The target was a bacterial shikimate kinase, with this sequence: MAETMNIVLVGFMASGKSTVGKALADRLGWQFVDCDELVVGKAGRSIPEIFAGDGEEVFRDLETAVLDELQGRQGTVIATGGGIVTREANWELMRRLGPVVFLRTAPEILRQRLLAASGRPLADGMDWEAILLRYRQRLPAYERADVTVDIEDEPPAMIVERICTLLAGEVDRERDD

The starting design was a minibinder of 74 residues: SADEEAAEIFLRLMEGDPEAMKEAEKLEDDPAEALLDKLFAYMDSLSAAGPQRRRARRILRQLRRMFRRRFRRR

Here is the predicted structure of the unmutated complex.
Amino acid sequence: MAETMNIVLVGFMASGKSTVGKALADRLGWQFVDCDELVVGKAGRSIPEIFAGDGEEVFRDLETAVLDELQGRQGTVIATGGGIVTREANWELMRRLGPVVFLRTAPEILRQRLLAASGRPLADGMDWEAILLRYRQRLPAYERADVTVDIEDEPPAMIVERICTLLAGEVDRERDD
Amino acid sequence: SADEEAAEIFLRLMEGDPEAMKEAEKLEDDPAEALLDKLFAYMDSLSAAGPQRRRARRILRQLRRMFRRRFRRR
Repeated sequence: MAETMNIVLVGFMASGKSTVGKALADRLGWQFVDCDELVVGKAGRSIPEIFAGDGEEVFRDLETAVLDELQGRQGTVIATGGGIVTREANWELMRRLGPVVFLRTAPEILRQRLLAASGRPLADGMDWEAILLRYRQRLPAYERADVTVDIEDEPPAMIVERICTLLAGEVDRERDD
Repeated sequence: SADEEAAEIFLRLMEGDPEAMKEAEKLEDDPAEALLDKLFAYMDSLSAAGPQRRRARRILRQLRRMFRRRFRRR
């Protein structure tokens, strides 16, 4: 991996962005940052407080501001919120940081992860249908990523190795040409 | 407004206020839908699985079960 780059992780909720991101940073000897934590630090308020008081649009403004403040960083894996991909300005900022990696979670795995901590799978079709609709609506935005990694029911370490393999090819093309 | 009513209850639910779920049950259709939308947007905004996302997911599941009859009519 190029030491002068970062890696940005995008993906829908429950895709493992923070878990995979921490493991990837450890694997590379890089730092890990979480955009949500940076937003909290910048706003001086919790994310529920931001949503309640100022709304989703202000939260998106804070996400963009955090991405802007990250410019110039190196050797960092950056985990992002699921909705960061919906704003065009964020794409330019993310790509300046480094390769953008989409952690693509198959709907069945997404369903299992969202329901595992809360009880039985999926007598509750209405809740799942709303989540799946939102996922489908977001998917074209996520697919703009430089690299897509399909998430299977596997340990984070295996996902990290696939990310590293795919990015080694991507980095070589961008770095030398 | 429906958005303001939803925002108040959303924050109280996330803070663990024991009365907030009872008040959510009394919401009219517009603020109930706004509350569900706010919970989805919040969960979707988070980069990490953690206590707050798990709490929001449990709340969302409870609210959708509670509101089921209202939204099945559509």

The site on the kinase offered several kinds of chemistry. I47, P48, F51 and F59 made up one nonpolar surface, and M13, L114, A117 and I131 another. There was also a glycine loop, G81 to G83, along with acidic residues such as D36 and D127 and basic ones such as R60, R134 and R138. Every structure and outcome that follows was computed, and none was measured.

The starting design, which could not be placed reliably on the target, served as the first reference, meaning the best design so far. Against it, L60Y, in the binder's fourth helix, likely tied on predicted binding. Neither leucine nor tyrosine gave a dependable pose, so there were no contacts to compare, and the reference stayed.

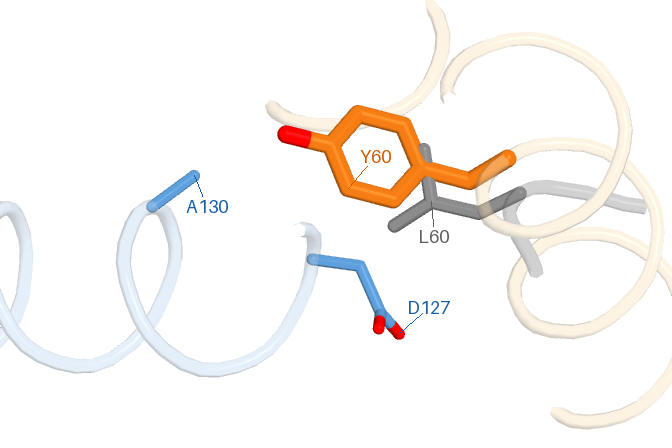
L60Y near target D127 and A130, with the old side chain in gray, the new one in orange and target residues in blue. These views use one predicted model apiece and draw its polar contacts as dashes; the text follows the consensus of the predictions, so the two can differ.

With Y42W, in the third helix, the binder was expected to bind less strongly. Tryptophan is the bulkier aromatic, but with both poses uncertain, no contact could explain the loss.

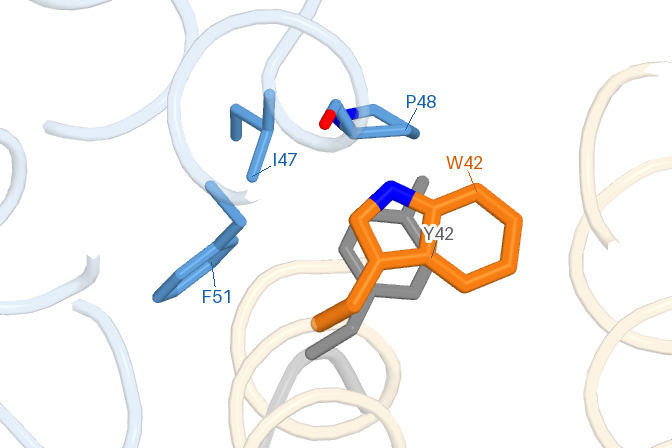
Y42W beside target I47, P48 and F51.

According to the structural model, A48S left binding about the same. It added a hydroxyl to the loop between the binder's third and fourth helices, but the placement remained unsettled and the variant was set aside.

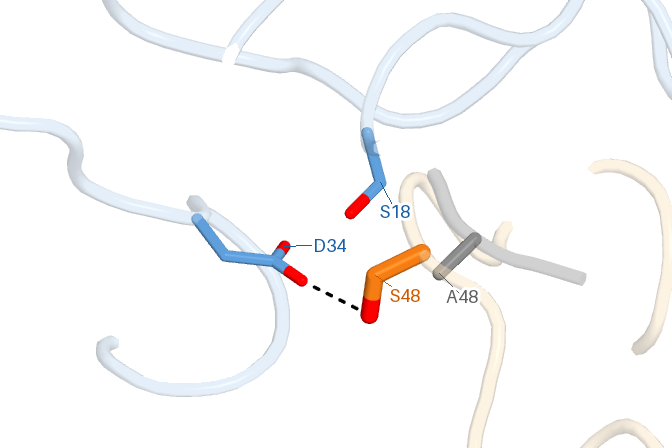
A48S near target S18 and D34.

The R57M/L60Y variant was predicted to leave the binder far better able to bind. A credible pose now appeared, in which binder M57 rested against target L114 and I131, while binder Y60 only grazed target A130. Since L60Y alone had tied, the methionine seemed to make the difference, plausibly by putting a flexible nonpolar chain where a charge had been unwelcome. Whether it needed the tyrosine went untested. Both replacements entered the reference.

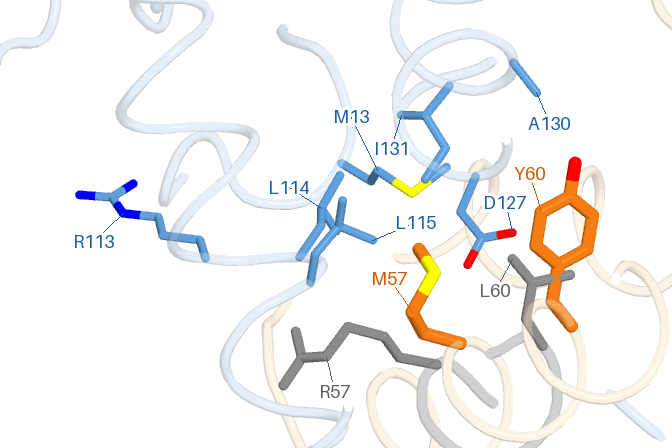
R57M/L60Y among target residues including L114, A130 and I131.

Against this new reference, D44K/R53K likely lost heavily on modelled binding. Binder D44, in the third helix, had formed a salt bridge with target R138 and backbone hydrogen bonds with G82 and G83. Both it and binder R53 had leaned on target M13. The variant had no trustworthy pose. Reversing a charge beside an arginine was a plausible cause, though this variant alone could not separate the replacements.

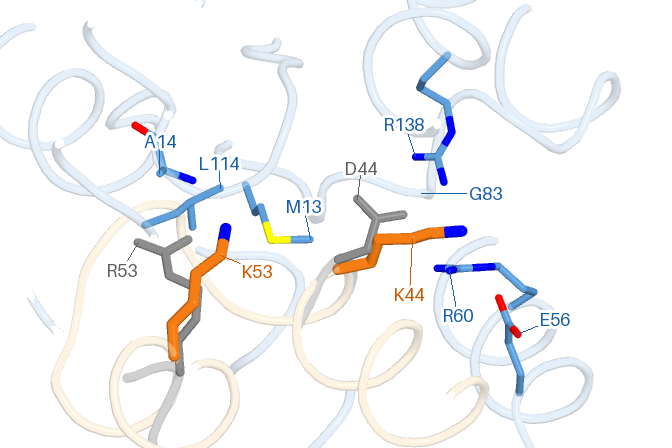
D44K/R53K laid onto the earlier pose, near target M13, R60, G83 and R138.

Given D44N/R65Y, the binder was expected to bind far less strongly. Asparagine kept roughly the shape of binder D44 but lacked the charge that had paired with target R138. The tyrosine removed binder R65 from beside the similarly charged target R120, which might have been a relief, yet the pose became uncertain. Either replacement could have been responsible.

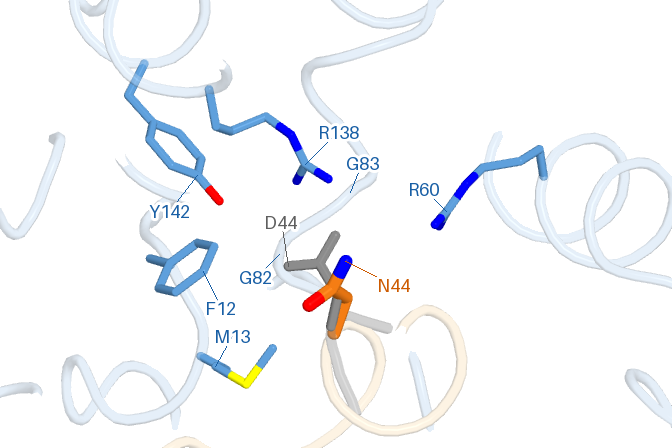
D44N laid onto the earlier pose, near target R60, G82, G83 and R138.

In the model, R53K by itself decreased binding. The arginine had lain against target M13, whereas the shorter lysine just brushed M13 and A14. Binder Y60 gained contact with target I131, but binder D44 lost its hydrogen bond to target G83, and binder R61 let go of target L115. The loss was milder than with D44K/R53K, suggesting that D44K had done harm of its own.

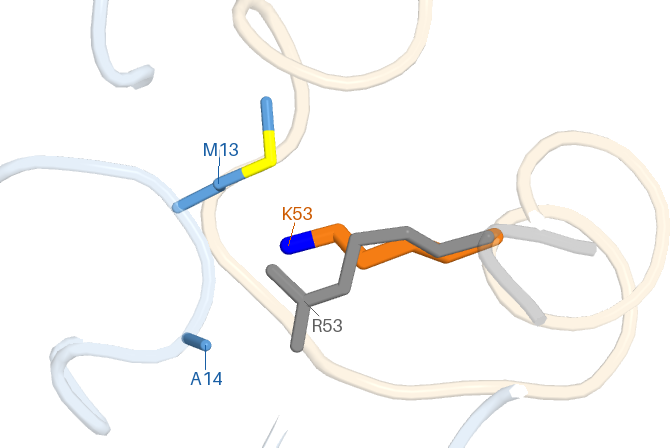
R53K beside target M13 and A14.

The L46Y variant was predicted to leave the binder much less able to bind. The loop leucine had sat lightly among target K17, D36, I47, G81 and G82. Tyrosine settled against I47, and binder S47 reached target K17, but the hydrogen bonds from binder D44 to target G83 and binder R61 to target L115 disappeared. The larger ring may have nudged the binder out of register.

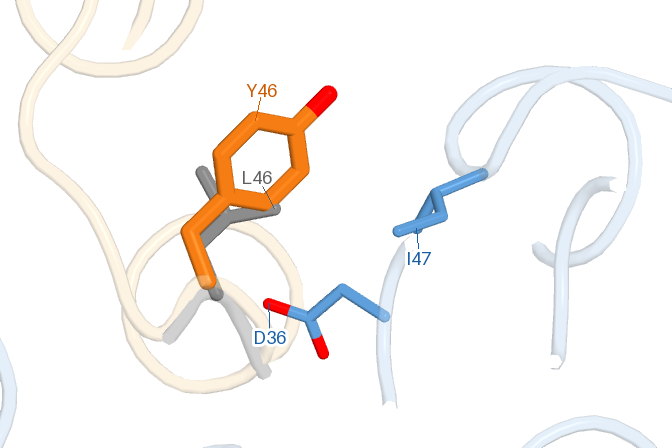
L46Y beside target D36 and I47.

Compared with the reference, S45Y likely lost by a wide margin on computed binding. This third-helix serine had nestled against target F51 and F59, and with tyrosine the binder could no longer be placed with confidence. Aromatic neighbours can welcome another ring, but here there was probably no room.

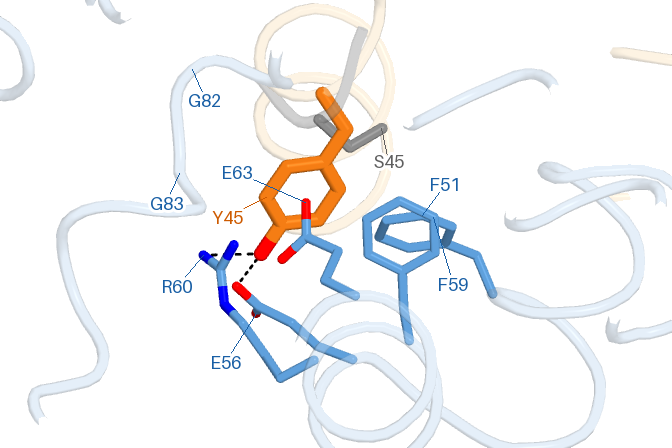
S45Y among target residues including F51, F59, R60 and E63.

Carrying R61L, the binder was expected to bind more strongly. The fourth-helix arginine had been well connected, with hydrogen bonds to target S118 and the backbones of L115, R120 and P121, plus a salt bridge to D127. Leucine simply lay against D127, and binder F40 lost touch with target I131. Those contacts did not explain the gain, although leucine may have been cheaper to immobilize and remove from water. This variant became the reference.

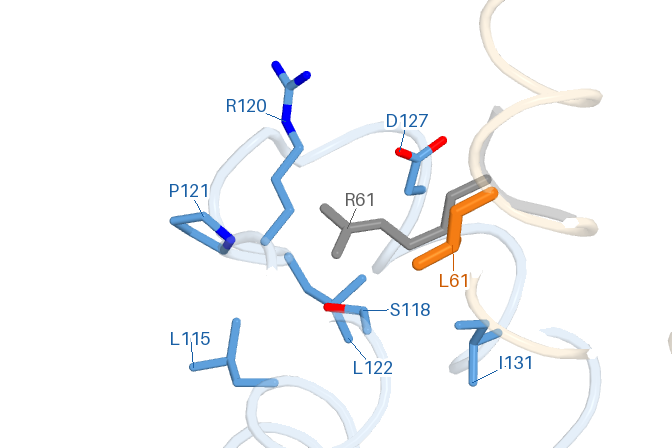
R61L among target residues including L115, S118, R120, P121 and D127.

According to the model, R53F increased binding. In the current reference, binder R53 only skimmed target M13 and A14. Phenylalanine pressed against target M13, L114 and A117, and binder D44 picked up a salt bridge with target R60. Where lysine had kept the charge and fared worse, a flat nonpolar ring apparently suited the hydrophobic surface. R53F was carried forward.

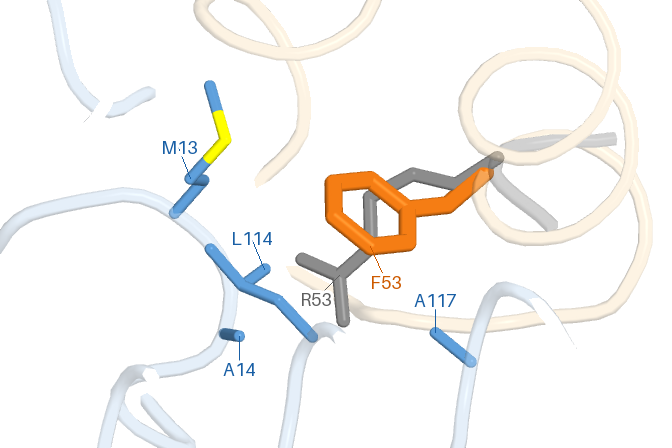
R53F beside target M13, A14, L114 and A117.

The M14S/L46E variant was predicted to leave the binder less able to bind. In the first helix, serine retained methionine's contact with target P48. In the loop, glutamate exchanged leucine's light contacts for a position close to the negatively charged target D36. Repulsion there may have outweighed a new contact between binder Y42 and target F51, though shrinking binder M14 could also have contributed.

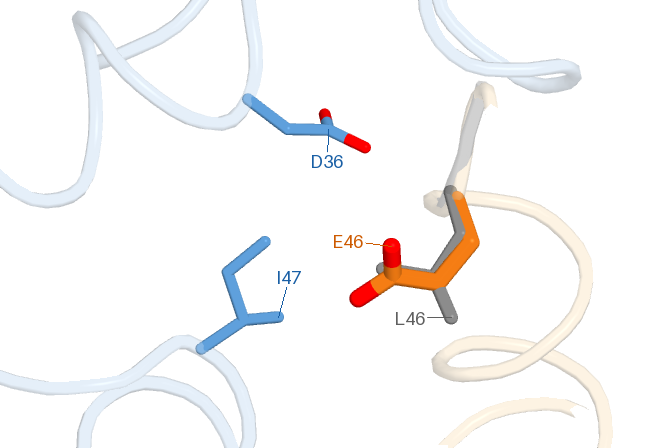
L46E beside target D36 and I47.

Against the reference, Y42E likely lost badly on predicted binding. Tyrosine had covered target I47 and P48, while glutamate held only P48. A carboxylate was presumably a poor substitute for a ring on that nonpolar patch. Tryptophan's earlier loss, albeit without a reliable pose, hinted that being aromatic was not enough either.

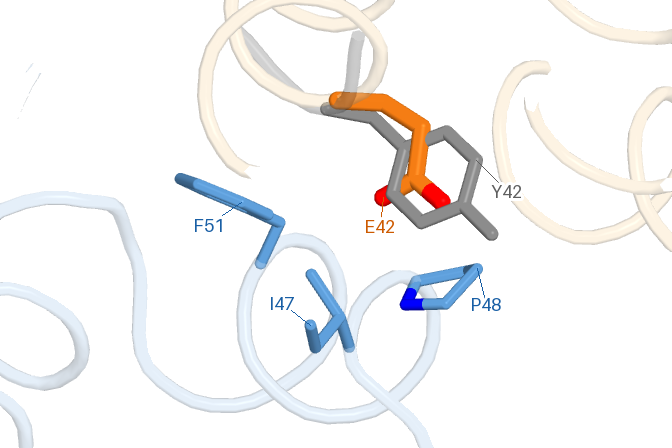
Y42E beside target I47, P48 and F51.

With S45K, the binder was expected to bind far less strongly. Lysine kept serine's contacts with target F51 and F59, reached D36 and I47, and formed a salt bridge with E63. Binder R58 also gained a hydrogen bond to target S118. But the new positive charge lay near target R60, binder D44 lost its links to target R60 and G83, and binder S47 lost its backbone hydrogen bond to target D36. As with tyrosine, a large side chain here seemed to disrupt more than it added.

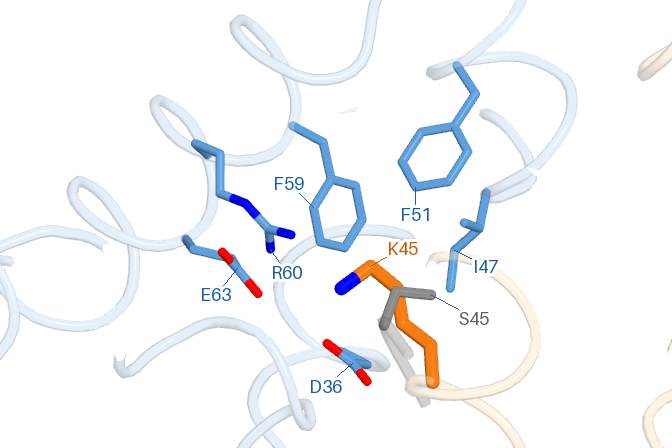
S45K among target D36, I47, F51, F59, R60 and E63.

In the structural model, A48S/R64S increased binding. Binder position 48 stayed at the fringe of target S18, while position 64, in the fourth helix, gave up its salt bridge and most of its contact with target D127. Elsewhere, binder K38 gained a hydrogen bond to the backbone of target F51, and binder Y42 took over from binder A41 against that residue. Target R134 switched its salt bridge from binder D37 to D44, and binder F40 left target M13. That resettling may have brought the gain. A48S had tied only in a design without a settled pose, so neither replacement could take sole credit, and both were kept.

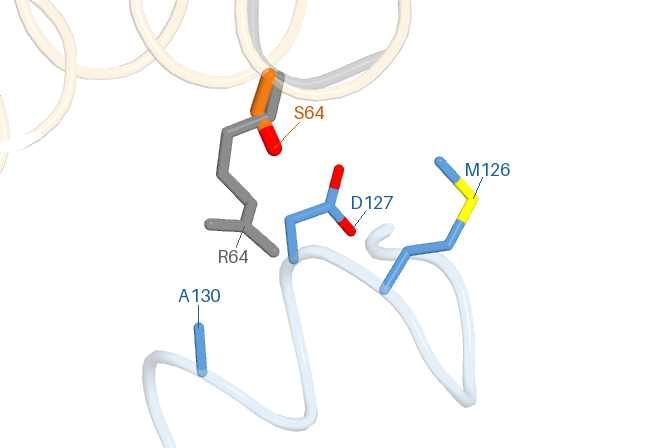
R64S near target M126, D127 and A130.

The best design overall carried A48S/R53F/R57M/L60Y/R61L/R64S and was predicted to bind far better than the start, with a confidently modelled interface. Its sequence was: SADEEAAEIFLRLMEGDPEAMKEAEKLEDDPAEALLDKLFAYMDSLSSAGPQFRRAMRIYLQLSRMFRRRFRRR

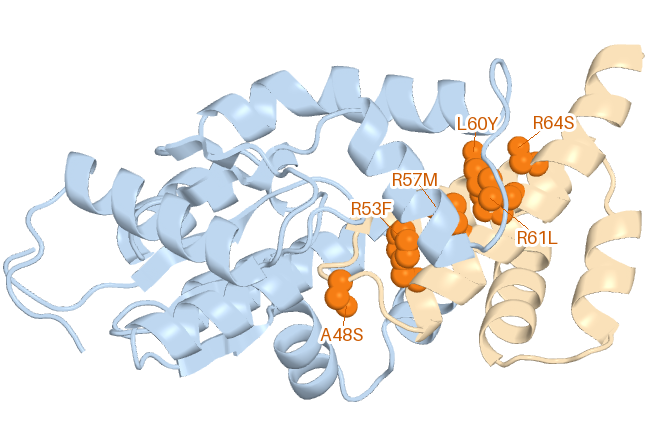
The whole final complex, with the target in pale blue, the binder in pale orange and side chains that differ from the start as orange spheres.

So what did this target want? Along the binder's fourth helix, the predictions favored nonpolar side chains over arginine at three positions: phenylalanine at 53 against target M13, L114 and A117, methionine at 57 against target L114 and I131, and leucine at 61 against target L122 and D127. Along the third helix, they favored tyrosine at 42 over target I47, P48 and F51, and a small serine at 45 beside target F51 and F59. Aspartate at binder position 44 appeared to be the polar anchor, pairing with target R134 and R138 while its backbone met the glycine loop, and leucine was preferred at binder position 46.

The predictions went against bulk at binder position 45, tyrosine at 46, glutamate or tryptophan at 42 and lysine at 53. On the less direct evidence of paired replacements, they also went against removing the charge of binder D44 or placing an acid beside target D36.